A minibinder for 3-hydroxyisobutyryl-CoA hydrolase

A phenylalanine lies beside a methionine on a strand of the mitochondrial 3-hydroxyisobutyryl-CoA hydrolase from Dictyostelia, forming a nonpolar patch among lysine-bearing loops. A 66-residue minibinder was modelled against this site and mutated in steps. All structures and outcomes here came from computational prediction, and none was confirmed by experiment.

Target sequence: MDRLLTISNHIGKNIRQFSTSTEEVLFEKKGKCLKVLLNRPKALNALNPNMVKILTPKYLEMKTKKDGEGVIVMKGAGEKAFCAGGDIRAIYDYKQLNEEQKSKTNDIGDLFFREEYILNNLIGTNPIAQVSIYNGFAMGGGIGLSVHGKFRVATENTVFAMPETGIGFFCDVGGSYFLPRLPNNYGMYLALTGSKLKGNNVYLAGVATHFVSNEHIQALEKEIEECENPTSQTINSILTKYHDKSKSTSNEYNDNLGDIERIFGKNSVKEIFEQLELLENSEWAKQTLKTLKSVSPSSLMVVFEQMKQGAKLPSLAKCLEMEFRISQHFLEKPDFFEGVRALLVDKDKNPKWLPPSIDQIDQTLVNSYFKPLSNNKELKF

Starting binder: SFDDWTRDDWRDMVEDVDEENYDVLWRVLDVLLGDDDDDLDDLNLDDDDIDELADAFYDAFNRDNS

Here is the predicted structure of the unmutated complex.
Amino acid sequence: MDRLLTISNHIGKNIRQFSTSTEEVLFEKKGKCLKVLLNRPKALNALNPNMVKILTPKYLEMKTKKDGEGVIVMKGAGEKAFCAGGDIRAIYDYKQLNEEQKSKTNDIGDLFFREEYILNNLIGTNPIAQVSIYNGFAMGGGIGLSVHGKFRVATENTVFAMPETGIGFFCDVGGSYFLPRLPNNYGMYLALTGSKLKGNNVYLAGVATHFVSNEHIQALEKEIEECENPTSQTINSILTKYHDKSKSTSNEYNDNLGDIERIFGKNSVKEIFEQLELLENSEWAKQTLKTLKSVSPSSLMVVFEQMKQGAKLPSLAKCLEMEFRISQHFLEKPDFFEGVRALLVDKDKNPKWLPPSIDQIDQTLVNSYFKPLSNNKELKF
Amino acid sequence: SFDDWTRDDWRDMVEDVDEENYDVLWRVLDVLLGDDDDDLDDLNLDDDDIDELADAFYDAFNRDNS
Repeated sequence: MDRLLTISNHIGKNIRQFSTSTEEVLFEKKGKCLKVLLNRPKALNALNPNMVKILTPKYLEMKTKKDGEGVIVMKGAGEKAFCAGGDIRAIYDYKQLNEEQKSKTNDIGDLFFREEYILNNLIGTNPIAQVSIYNGFAMGGGIGLSVHGKFRVATENTVFAMPETGIGFFCDVGGSYFLPRLPNNYGMYLALTGSKLKGNNVYLAGVATHFVSNEHIQALEKEIEECENPTSQTINSILTKYHDKSKSTSNEYNDNLGDIERIFGKNSVKEIFEQLELLENSEWAKQTLKTLKSVSPSSLMVVFEQMKQGAKLPSLAKCLEMEFRISQHFLEKPDFFEGVRALLVDKDKNPKWLPPSIDQIDQTLVNSYFKPLSNNKELKF
Repeated sequence: SFDDWTRDDWRDMVEDVDEENYDVLWRVLDVLLGDDDDDLDDLNLDDDDIDELADAFYDAFNRDNS
């Protein structure tokens, strides 16, 4: 039985419909523009395995194209979200199955992450331009569909986050590639704290390439659709025309930028904690430290190492190979499942992390997340 | 911007998400609300009362502004 069908048979409110069809992603060709609509608005366009299966063949077809032979515009259906993450509850549910049920069900902990990371790399190595329009929440797995493309457009309605440490996981989907390459050590800050960015801050931090007011998005889309020679250079010129260069002096990105750059540039999580503690008169520092003490200590220590290694890796593909390895080790340890339980299943927001603090995590435990997988289990590009 | 969201905006968000997908809604709300909202720790998102949920989220988000 398809796991999406298993989810759709969930009891309680029996009147719900849960689609497993190709309608979860819609395609519309307008000239040389392929419009891609993420179409689960009643789930905030959350990414599931069926959507990955629909998207992947489209990107495989593009591998033989050249710059200018097409352009992709990706957007979320509805007015609330681009894509609010991936289907991590299904991985939790699979873990709860007994052995007979597992023998009848695919291991989605391997399959989903493997197929998702393949798609992330296809997007990041696509020879034609992609314009992703962040028309609301853009989080987790949704970032993996978009940030590796050439162009990302934020609006005043955009909310970005990589909140995975709070659920005992790590910043996957190519987080090892793009986060360490953000300016001002801001990527380390975002990765460890899961902090959100809003509106033009998404552009200022370098996650979005352009900021376009929501009232102009329809005109922007139309001009891209009508472009006869949509090279990356031509698409950039169109986007730059619509880009709102309005100066913002009150945005969250700028408020603590100097302290973020200094503190999240330190050589260990312990040093980061110490530097935050030393800022006695900073409400930002107190709140940041509180946040860091609430998320998985193992996730913090692994994500710190992940960012350091990712900064040195030569490609998105190498980052995703490392991330697949990390993902499989997380699935053999308790914190991911405790985070999903506490946040999404029991909703008590009181996860019991093991180990419960960074002081109890040594380098051997951190290194265990980066160990090679058993034969034939590695993701290779 | 969600900073300007009214009670009606919160209601629209809760109403637009099917109950079978409340795990996604809760993940988004956890990001938006952060660690500051101990009053929502026992909130049951399986509740059918959309107005009560929306009021709780609105009040939690604006608590520091009162």

The binder's second helix laid Val24, Val28, Val31 and Leu32 across a surface that included the target's Leu44, Phe137 and Met139. Its first helix contributed Met13, and several of its aspartates paired with basic target residues.

Step 1 combined E19K+G34A+L45F, and the modelled interaction became far weaker. Of these binder loop residues, only Leu45 had reached the target, grazing Lys347. The variant could not be placed reliably, and so sparse a set of old contacts did not explain why.

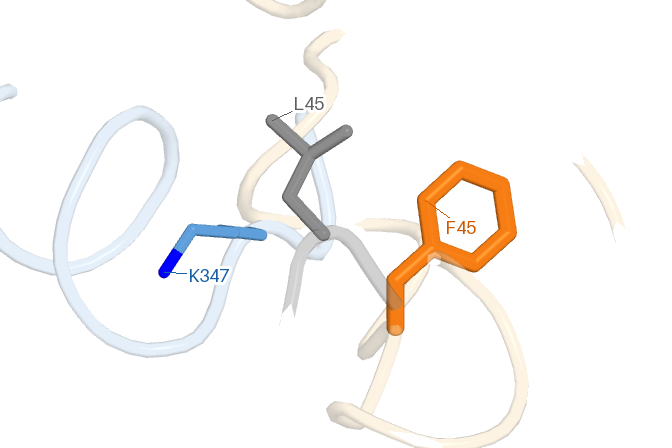
L45F near target Lys347, overlaid on the earlier pose, with the old side chain gray, the new one orange and the target blue. Each close-up shows one of several predicted models, with close polar atoms joined by dashes; some don't hold up in repeat predictions, and the text doesn't count them.

Step 2, D16E+D18A+E19N+G34R, also greatly weakened the predicted interaction. In the starting design, Asp16 had formed a salt bridge with target Lys80, while Asp18 lay against target Lys42 and shared a backbone hydrogen bond with it. Disturbing this acidic edge may have mattered, but no dependable pose emerged to show it.

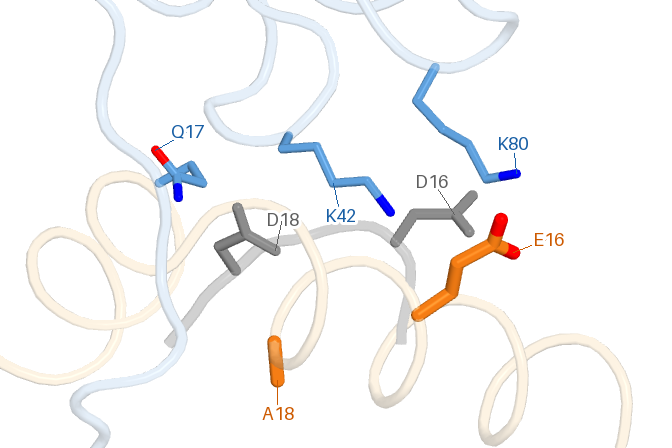
D16E and D18A overlaid on the earlier pose, near target Lys42 and Lys80.

With S1E+E20K+L32M+D48E in step 3, the computed interaction was much weaker than at the start. Binder Leu32 had rested on target Phe137, and binder Glu20 had paired with target Arg16. Reversing that glutamate's charge could have introduced repulsion, although the variant's position was too uncertain to tell.

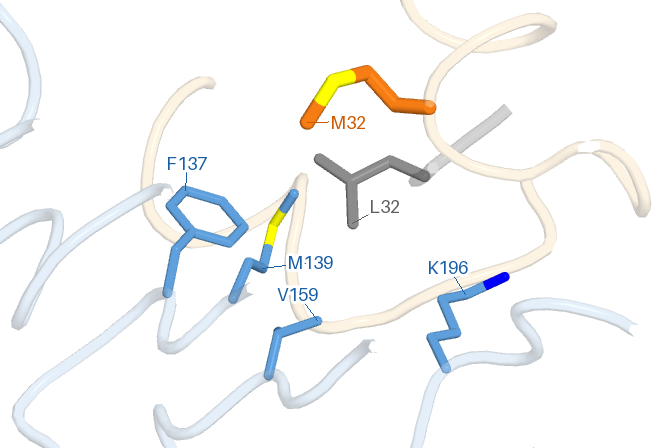
L32M overlaid on the earlier pose, among target Phe137, Met139, Val159 and Lys196.

Step 4 introduced D16M+E19R+R27A and sharply weakened the modelled interaction, leaving no reliable pose. From the second helix, binder Arg27 had hydrogen-bonded to the backbone of target Ala84 and Gly86 and leaned on Leu344. Alanine could not supply those bonds, nor could methionine preserve the salt bridge to target Lys80, so either loss may have contributed.

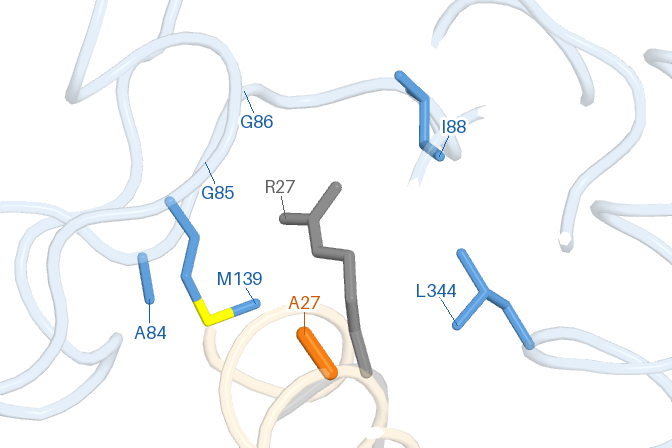
R27A overlaid on the earlier pose, near target Ala84, Gly86, Ile88 and Leu344.

In step 5, V24I+V28I+D41Q made the predicted interaction far weaker. Binder Val24 had touched target Leu44 and Ala46, and binder Val28 had touched Leu44, Phe137 and Met139. Asp41, in the binder's third helix, had only skimmed target Asp348 and Lys349. With no trustworthy placement, these modest changes offered no clear cause, and the starting design remained the current lead.

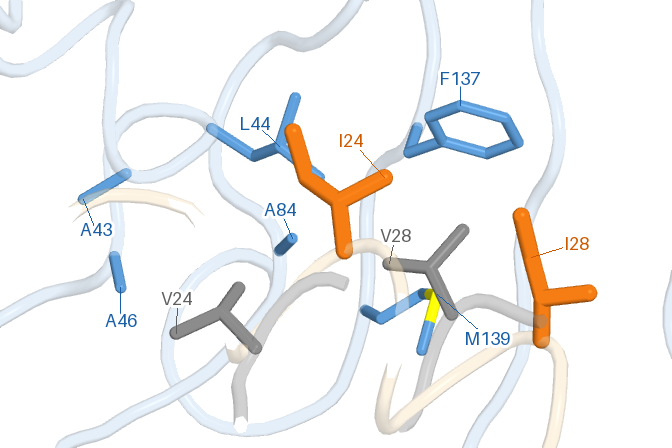
V24I and V28I overlaid on the earlier pose, near target Leu44, Ala46, Phe137 and Met139.

Step 6 combined D8E+M13F+S66Q, and the modelled interaction became stronger. In the binder's first helix, Phe13 kept methionine's contacts with target Lys80 and Phe137 and added Leu44. A broad, rigid ring plausibly covered this nonpolar surface better. Binder positions 8 and 66 made no lasting contact before or after, though their contribution could not be excluded. Elsewhere, the gains included binder Phe61 settling against target Val159. All three mutations were carried forward.

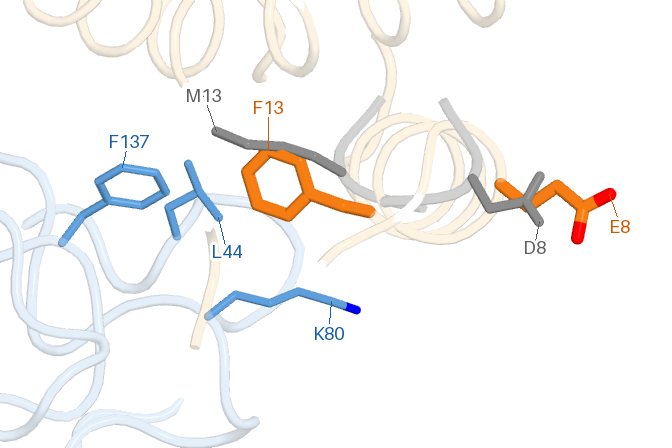
M13F and D8E, with target Leu44, Lys80 and Phe137.

Step 7, E19P+W26Y+G34Q+L45W, strengthened the predicted interaction again. Binder Trp45 lay against target Lys347 and Lys349, where the current lead's leucine had made no persistent contact. Binder Gln34 gained a hydrogen bond to the backbone of target Gly194. The binder's Tyr26 kept tryptophan's contact with Lys347, and its Pro19 stayed off the interface. Aromatic faces suit the hydrocarbon stems of lysines, so the new contacts may have outweighed losses elsewhere, including hydrogen bonds to target Asn157 and Gln287. This variant became the current lead.

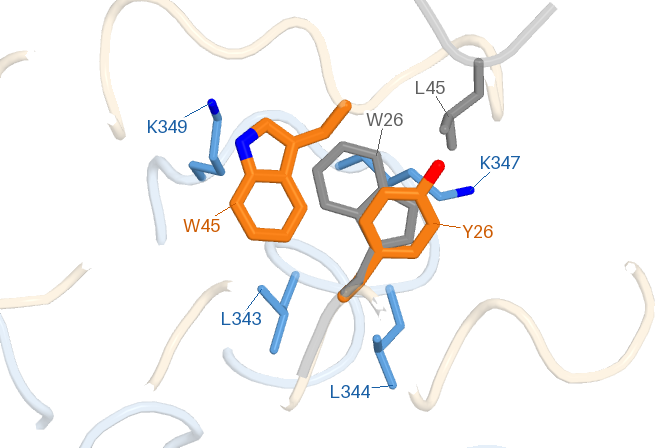
W26Y and L45W beside target Leu343, Leu344, Lys347 and Lys349.

After F2L+D16I+R27M in step 8, the computed interaction was weaker. Binder Leu2 lacked the ring's contacts with target Lys80 and Phe137, and binder Ile16 gave up salt bridges to Lys42 and Lys80. Binder Met27 still touched target Ile88 and Leu344 but lost the hydrogen bond to Gly86. Nonpolar contact alone apparently did not replace what was removed, and the set was discarded.

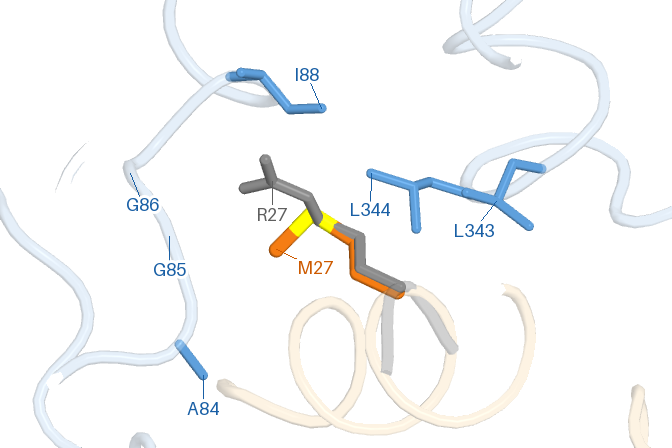
R27M among target Ala84, Gly86, Ile88 and Leu344.

Step 9 introduced V28I+D39E+D46G and gave a stronger modelled interaction. With one more carbon, binder Ile28 reached target Ala84 while retaining Phe137 and Met139. Binder position 39 remained off the interface, and position 46 still only brushed target Lys347. Binder Gln34 now bonded to the backbone of target Thr193 and touched Thr291, while binder Asp16 lost its bridge to Lys80. Fuller packing was a plausible benefit, but V28I had also been part of step 5, so the accompanying mutations or the changed background evidently mattered. All three entered the current lead.

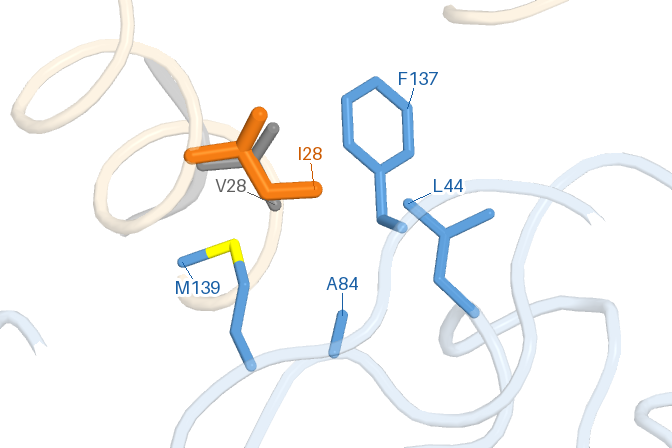
V28I among target Leu44, Ala84, Phe137 and Met139.

In step 10, Y26R+Q34S+W45L left the predicted interaction far weaker, with no credible pose. Binder Tyr26 and Trp45 had both lain against target Lys347. Removing both rings and placing a positive charge near that lysine probably hurt, and serine may have been too short to reach target Thr193 as glutamine had.

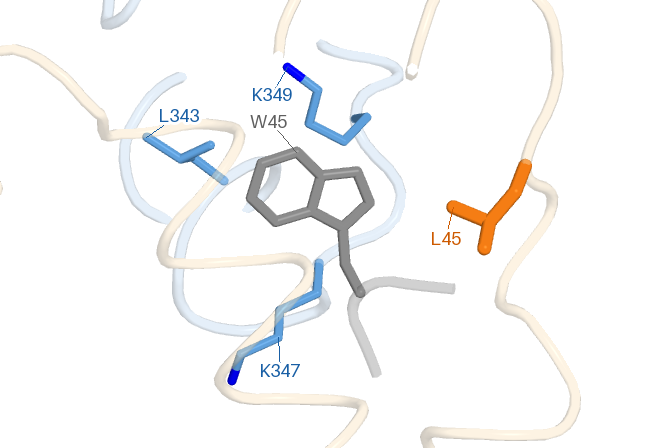
W45L overlaid on the earlier pose, near target Leu343, Lys347 and Lys349.

Step 11, V24I+D35G+D42Q, left the modelled interaction essentially unchanged. Binder Ile24 kept target Leu44 and exchanged Ala43 for Ala84. Binder Gly35 lost most of aspartate's contact with target Gln287, and binder position 42 stayed clear of the target. Either branched side chain thus seemed acceptable at position 24, and the current lead was retained.

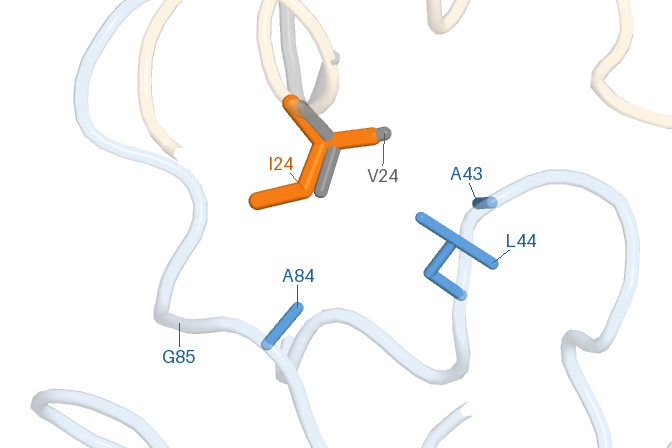
V24I beside target Ala43, Leu44, Ala84 and Gly85.

Step 12 combined D16N+Y26D+D30P+D35N, and the computed interaction weakened greatly. Binder Asp16 and Asp30 had formed salt bridges with target Lys42 and Lys349, respectively, and binder Tyr26 had covered Lys347. Besides removing these partners, the set put proline, which lacks a backbone amide hydrogen, into the second helix. Distortion of that helix was a reasonable suspicion, but the variant had no reliable placement to inspect.

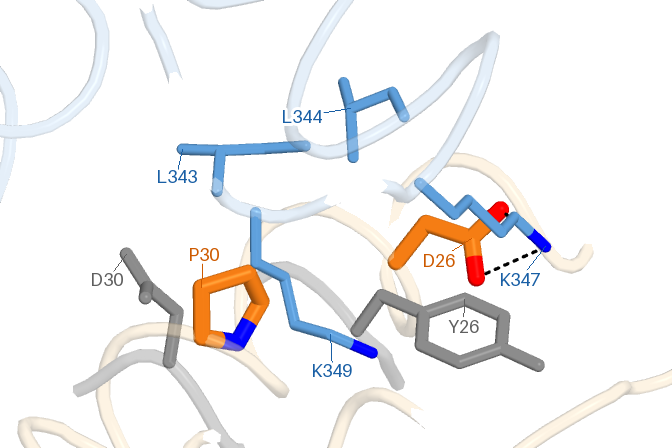
Y26D and D30P overlaid on the earlier pose, near target Leu343, Leu344, Lys347 and Lys349.

With D18E+N21H+I28A in step 13, the predicted interaction held about level. Binder Glu18 preserved the backbone-to-backbone bond with target Lys42, whereas binder His21 lost asparagine's bond to that residue. Binder Ala28 kept only target Phe137. A salt bridge to target Lys80 returned as one to Lys198 disappeared. The tolerance of alanine suggested that bulk at position 28 was not essential, a further reason not to credit isoleucine alone for step 9. The current lead stayed in place.

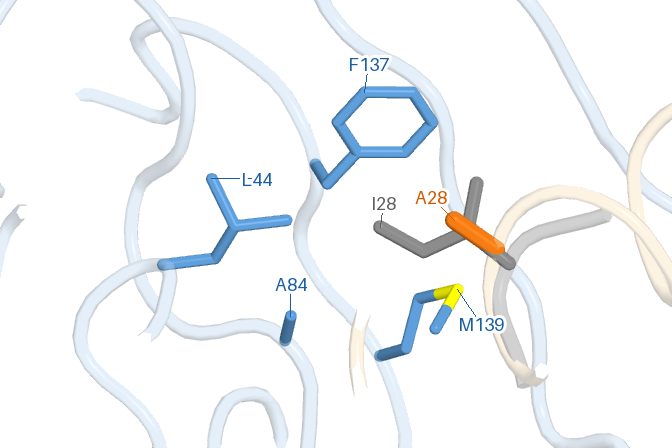
I28A among target Leu44, Ala84, Phe137 and Met139.

Step 14 introduced D3N+D23L+L32T, and the modelled interaction became much weaker. Binder Asn3 lost the salt bridge to target Lys198, and binder Leu23 kept Leu344 but lost the bridge to Arg89. Binder Thr32 scarcely reached target Lys196, where leucine had provided both packing and a backbone hydrogen bond. A new salt bridge between binder Asp48 and target Lys347 apparently could not compensate, and the set was dropped.

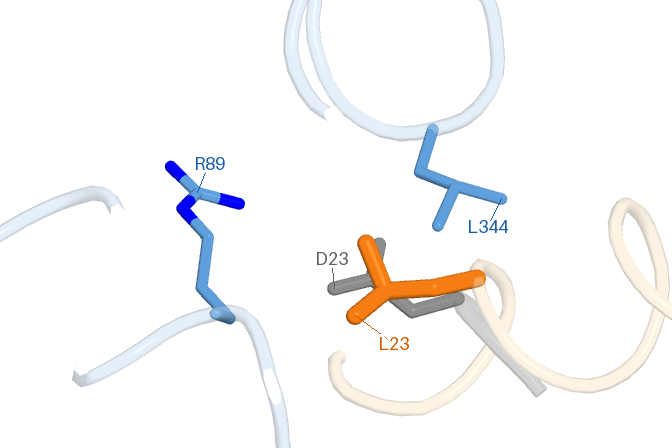
D23L beside target Arg89 and Leu344.

The best design overall was therefore the one from step 9, carrying D8E+M13F+E19P+W26Y+V28I+G34Q+D39E+L45W+D46G+S66Q. Its interface was confidently predicted, and its modelled interaction was far stronger than that of the starting binder.

Final binder: SFDDWTREDWRDFVEDVDPENYDVLYRILDVLLQDDDDELDDLNWGDDDIDELADAFYDAFNRDNQ

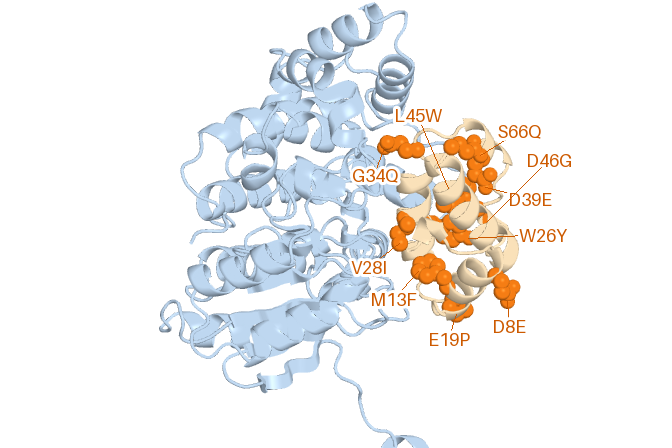
The final complex, with the target pale blue, the binder pale orange and side chains that differ from the start as orange spheres.

Because mutations always came in groups, the preferences at single positions remained inferences. The predictions favored a nonpolar center over target Leu44, Phe137 and Met139, with aromatic rings at binder positions 2, 13 and 61 and aliphatic side chains at 24, 28 and 31. Positions 24 and 28 allowed some latitude in size. Toward the edges, they favored binder aromatics at 26 and 45 against target Lys347, leucine at 32 against Lys196, and long hydrogen-bonding side chains, arginine at 27 and glutamine at 34, reaching the target's backbone.

Around that center, the predictions favored acidic residues at binder positions 3, 16, 23, 30, 37 and 64, facing the target's lysines and Arg89. They disfavored sets that neutralized these salt-bridging acids, stripped away the aromatic rings, replaced binder Arg27 with a nonpolar residue or put proline into the second helix.